# Substitutions in a minibinder against a MerR family regulator

Target, a MerR family transcriptional regulator from Gammaproteobacteria: MQSNTDLYQLNSHLISFTQICDCCELPATTLAEMLDYGVIAPSAMTITEHEALYEAECIQKVRKAARLCRDLEVNIAGAALALDLLDEINTLRERLLIVE

Starting binder, 88 residues: PSEEELEREVERLERRIERAREALERVSPRTRRLARPFFEAAQETLEIVERKLERFDPEEADEIQDRIDSVDDILDILLAIVELAELQ

Co-folded model of the target and the binder:
């Protein structure tokens, strides 16, 4: 069994683009491409600020996209599409559970 | 993650892959063709994990977990394809 208590504290904080690059060990150009394709987006709370910040949950999405690129041999556009489809399926599953 | 935890994850993934194989036997040939690349990628990725565990190096534990997570991600996509096809 794994404790994630320390990790959930990090999920309460906003992080910078550079921090995501460091945590995920990705070049800035790769992360910028993920932003362009919608793998991540700035937090709505920071849209009007001078500097864009991200929810820490974005780290998980960035890592998922990178894994898909590596193991499915798709480009970032393909990984972004796959993540979008998974999100849509999860939304549909939640709606079916509510009906039940 | 410990070697024992990673080995339990592999056993779980083997069962997930077997269930995916069974699901693909029940879908249309068109759906199976669309899902096949994902099934093959999941199998290949798990084989990499199994080879790394034969020569387990504690410094590789995070990389092995990352590939385990990749198998789960790929299988999630495969099952989504199957579920959408069943709704048609």
């Amino acid at each position: 069994m794994q404790s994630n208590t320390d990790l959930y504290q990090l999920n309460s904080h906003l992080i910078s683009f550079t921090q995501i690059c460091d945590c995920c060990e990705l070049p800035a150009t790769t992360l910028a491409e993920m932003l362009d394709y919608g793998v991540i987006a700035p937090s709505a709370m920071t849209i009007t600020e001078h500097e864009a910040l991200y929810e820490a949950e974005c780290i998980q999405k960035v890592r998922k996209a990178a894994r898909l690129c590596r193991d499915l041999e798709v480009n970032i556009a393909g990984a972004a599409l796959a993540l979008d489809l998974l999100d849509e399926i999860n939304t549909l599953r939640e709606r079916l559970l509510i009906v039940e | 993650p410990s070697e024992e935890e990673l080995e339990r994850e592999v056993e779980r993934l083997e069962r997930r892959i077997e269930r995916a194989r069974e699901a693909l036997e029940r879908v249309s040939p068109r759906t199976r063709r669309l899902a096949r690349p994902f099934f093959e990628a999941a199998q290949e990725t798990l084989e990499i994990v199994e080879r790394k565990l034969e020569r387990f190096d504690p410094e590789e534990a995070d990389e092995i977990q990352d590939r385990i997570d990749s198998v789960d991600d790929i299988l999630d996509i495969l099952l989504a394809i199957v579920e959408l096809a069943e709704l048609q």

The site was helical, with charged target residues K64, R67, R70, D71 and R93 alongside leucines and I89. The binder met it mainly through helix 3, which held every substituted position unless noted. All structures and effects on binding were computed, not measured. Each step was compared with the template, the best design up to that point.

## Step 1: S70I and E83D

Swapping in S70I and E83D gave a weaker predicted binder, with no reliable placement on the target. S70 had hydrogen-bonded to target D71, and E83 had paired with target R93. Either the bulkier isoleucine or the shorter aspartate could have been responsible.

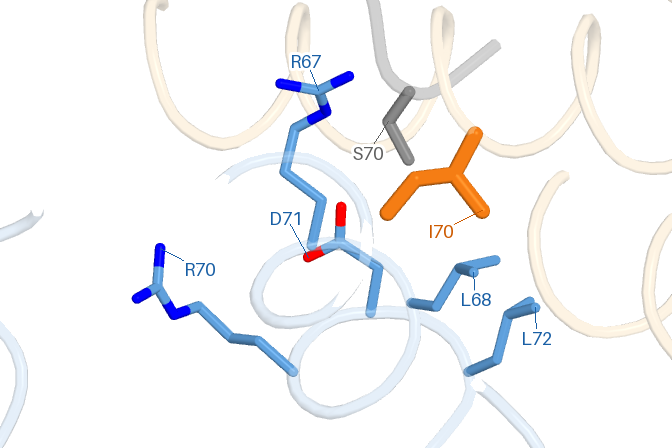
S70I near target R67, R70 and D71, with the old side chain gray, the new one orange and target residues blue. The close-ups each come from a single predicted structure, whose polar contacts are dashed; a bond that most other predictions lack is treated as absent in the text.

## Step 2: D73N

Under D73N, the modelled interaction was disfavoured. D73 had rested against target K64 and formed a salt bridge with target R67. Asparagine keeps the shape without the charge, so the uncertain docking that followed suggested that the charge mattered.

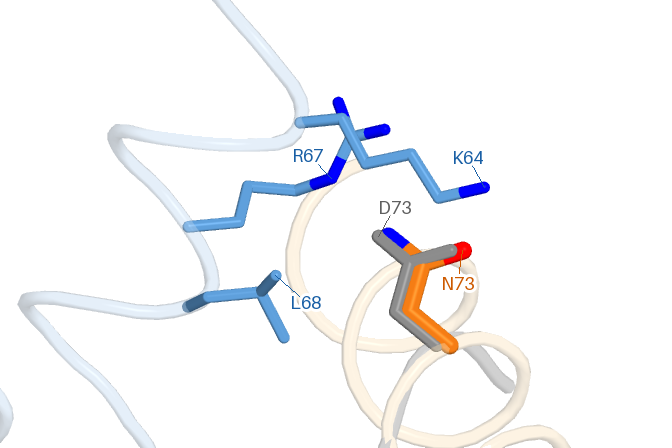
D73N beside target K64, R67 and L68.

## Step 3: L79F and E83W

For L79F with E83W, predicted affinity improved, and the pair became the template. Tryptophan traded the salt bridge to target R93 for contact with target I89, L92, R93 and L96, a largely nonpolar patch suited to a broad ring. Binder I77 lost touch with target L68. Position 79 made no lasting target contact either way, though this step could not separate the two substitutions.

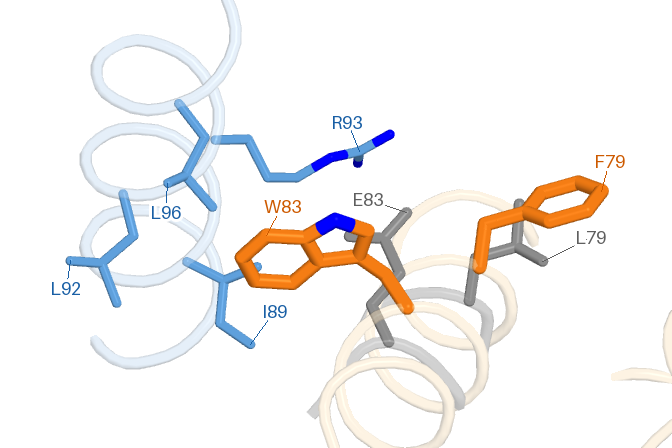
E83W and L79F, with target I89, L92, R93 and L96.

## Step 4: D69N and A80V

D69N with A80V was estimated to diminish binding greatly, leaving no dependable bound arrangement. D69 had lain against target R67, and A80 against target I89. Lost charge near the arginine or crowding by the branched valine might explain it.

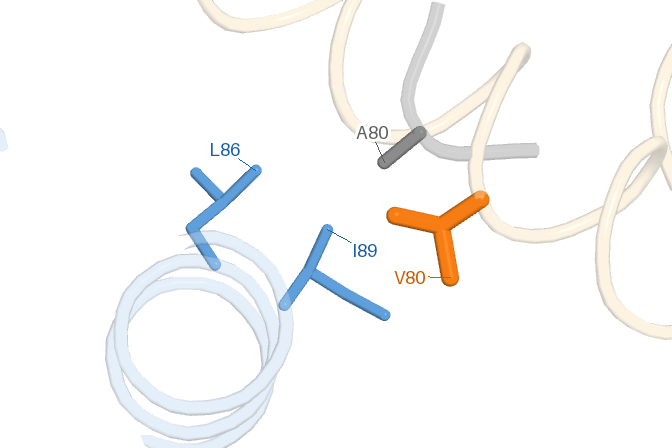
A80V near target L86 and I89.

## Step 5: D66Y

With D66Y swapped in, the binder came out far weaker in prediction and could not be placed with confidence. D66 had formed salt bridges with target R67 and R70, which a neutral tyrosine cannot replace.

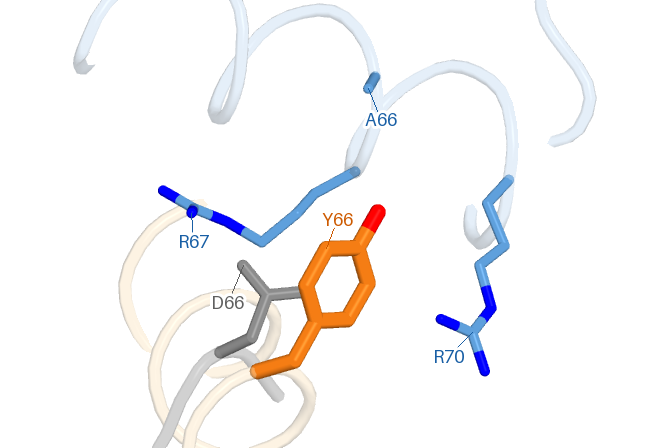
D66Y with target A66, R67 and R70.

## Step 6: A80M

The computed interaction was disfavoured under A80M. Methionine kept alanine's contact with target I89 and reached target L85, but binder W83 lost target L92. The longer side chain may have disturbed the seating of the nearby ring.

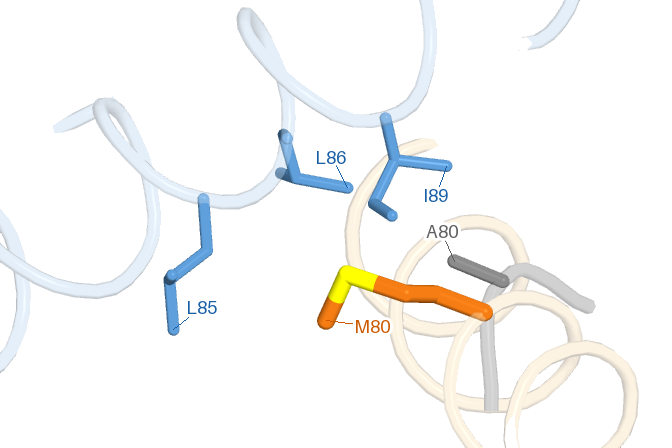
A80M among target L85, L86 and I89.

## Step 7: D73W

For D73W, predicted affinity declined sharply, and no convincing complex emerged. In this template D73 paired with both target K64 and R67. Tryptophan removed that charge and probably added more bulk than the spot could take.

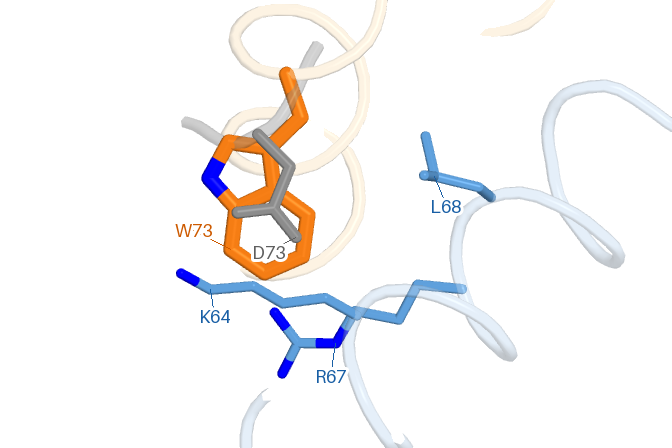
D73W beside target K64, R67 and L68.

## Step 8: D76E

Our model estimated that D76E boosted binding greatly, and it was carried forward. Aspartate had only grazed target L86. Glutamate settled against that leucine and formed a salt bridge with target K64, its extra methylene apparently supplying the necessary reach.

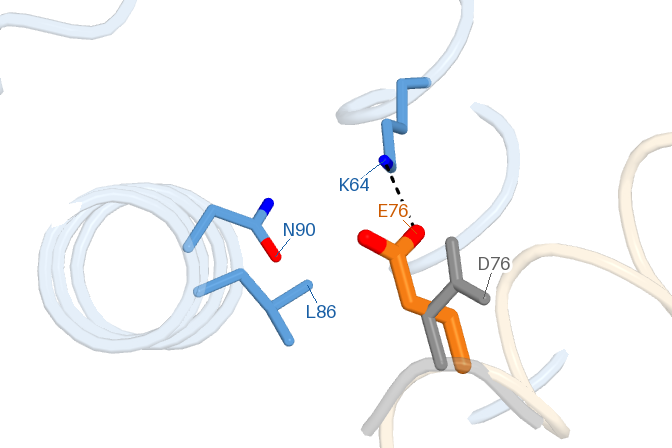
D76E with target K64, L86 and N90.

## Step 9: I77A

Swapping in I77A left a weaker predicted binder. Alanine still touched target L86, but binder E76 lost that contact, and binder I74 shifted from target L72 to D71. Isoleucine's bulk seemed to keep its neighbours seated.

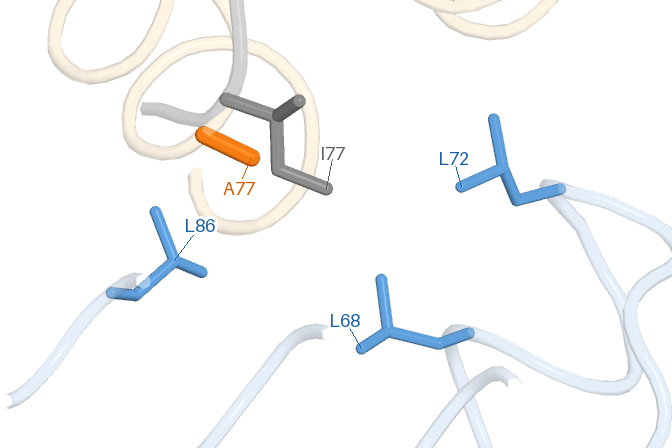
I77A near target L68, L72 and L86.

## Step 10: E76R

Under E76R, the modelled interaction was strongly disfavoured, and the docking became unreliable. Arginine put a positive charge where glutamate had paired with target K64, probably turning attraction into repulsion.

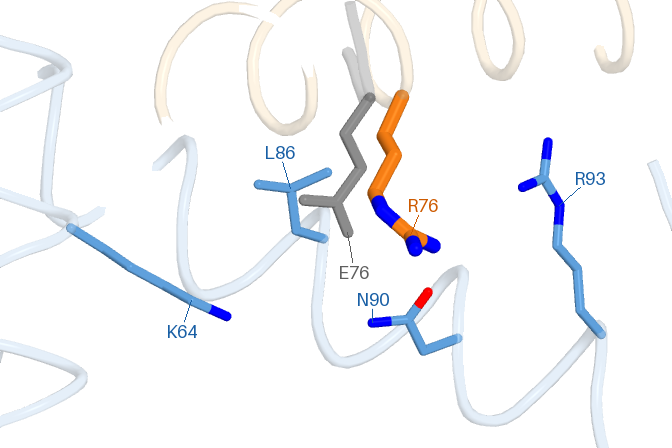
E76R with target K64, L86, N90 and R93.

## Step 11: S70G

For S70G, predicted affinity improved, making this the template. Serine had touched target R67 and hydrogen-bonded to target D71, whereas glycine merely brushed both. Binder R67 also lost its salt bridge to target D71. These losses did not explain the gain, although a tight spot might favour having no side chain.

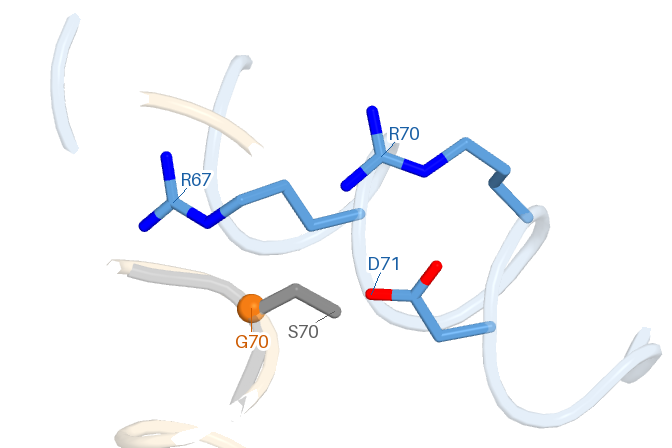
S70G facing target R67, R70 and D71.

## Step 12: G70K

G70K was estimated to diminish binding greatly, with no trustworthy placement of the binder. Lysine brought length and positive charge close to target R67, where glycine had made only glancing contact. Crowding or repulsion plausibly outweighed any attraction to target D71.

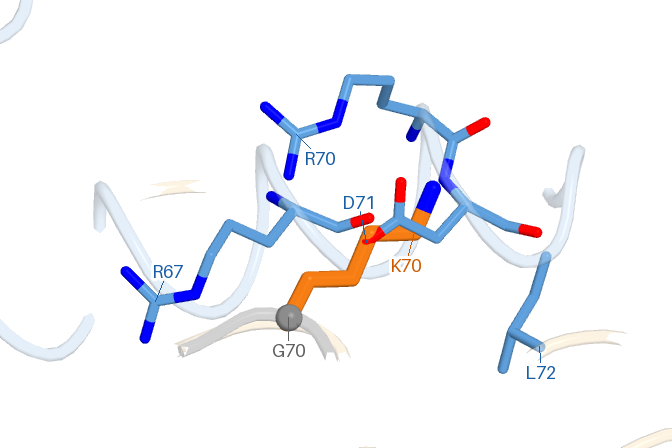
G70K laid onto the earlier design's pose, with target R67, R70, D71 and L72.

## Step 13: A41Y

Swapping in A41Y, on helix 2, produced a weaker predicted binder. Alanine had skimmed target D71 and L72, while tyrosine lay against that aspartate and hydrogen-bonded to it. The added contacts did not account for the decline.

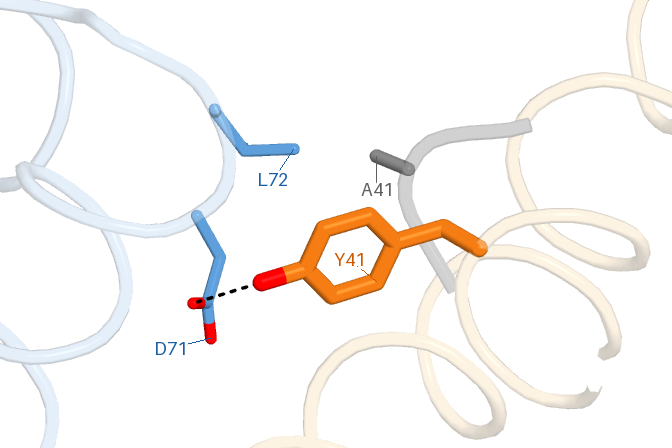
A41Y beside target D71 and L72.

## Step 14: D66I

Under D66I, the computed interaction was heavily disfavoured. Isoleucine still touched target R67 but gave up the salt bridges to target R67 and R70, and a new contact between binder L87 and target L96 did not compensate. As with tyrosine, the missing charge was the likely cause.

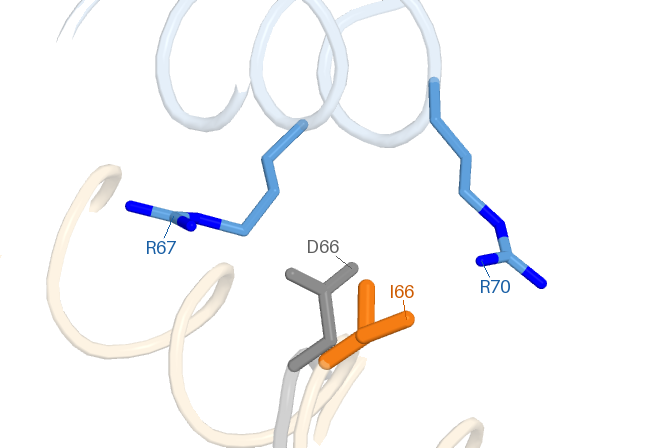
D66I with target R67 and R70.

## Step 15: W83E

For W83E, predicted affinity declined. Glutamate restored the original salt bridge to target R93 but surrendered target I89, L92 and L96. Because binder F79 stayed in place, this reversal showed that the tryptophan contributed in its own right.

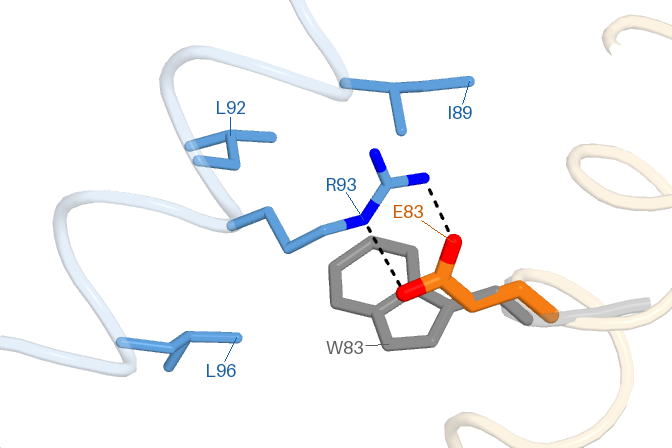
W83E with target I89, L92, R93 and L96.

## Step 16: D73T

Our model estimated that D73T diminished binding greatly. Threonine touched target K64 and L68 but lost the salt bridge to target R67. Binder I77 left target L86, while binder I74 gained target D71 and binder E76 hydrogen-bonded to target N90. Like asparagine and tryptophan here, threonine lacked the negative charge, probably the shared problem.

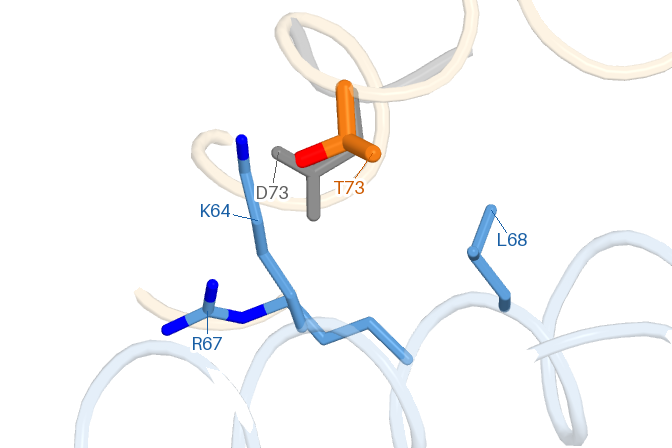
D73T beside target K64, R67 and L68.

## Step 17: E76N and W83K

With E76N and W83K swapped in, the predicted binder was far weaker and found no well-defined position. Asparagine could not keep the salt bridge to target K64, and lysine replaced the ring on the leucine-rich patch with a positive charge near target R93. Their separate shares remained unresolved.

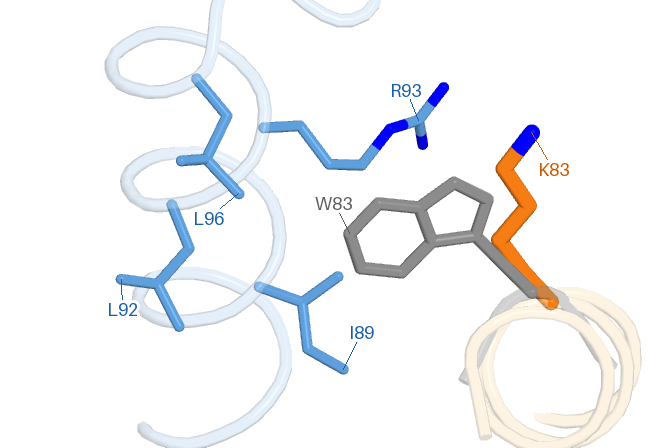
W83K with target I89, L92, R93 and L96.

## The final design

The best design came from step 11 and carried S70G, D76E, L79F and E83W. Its predicted binding was far better than that of the starting design, with a confidently modelled interface.

Final sequence: PSEEELEREVERLERRIERAREALERVSPRTRRLARPFFEAAQETLEIVERKLERFDPEEADEIQDRIDGVDDILEILFAIVWLAELQ

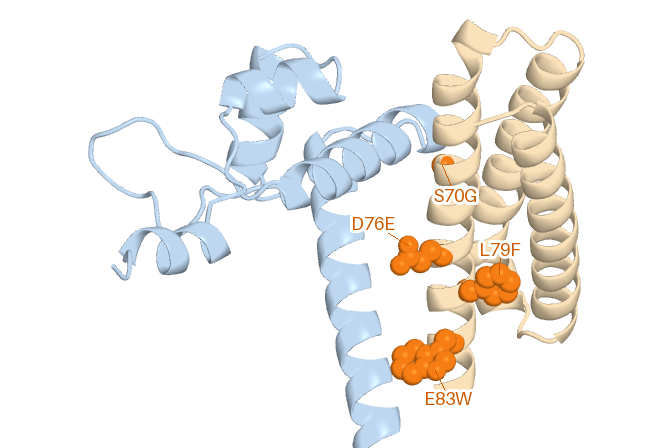
The final complex, with the target pale blue, the binder pale orange and side chains that differ from the start as orange spheres.

## What this target wants

The predictions favoured acidic binder residues facing the target's basic cluster: D66 for target R67 and R70, D73 for target R67, and the longer E76 for target K64. Further along, they favoured nonpolar coverage, with binder I77 against target L86 and W83 across target I89, L92, R93 and L96. Binder F38 and I74 also covered target L72, and binder L84 met target I89, though these were never varied.

Small residues fared best elsewhere in the binder: glycine at 70 and alanine at 41 and 80. The predictions argued against removing the acid at 66 or 73, putting positive charge at 70 or 76, trimming I77, or enlarging those small residues, even when doing so added contacts.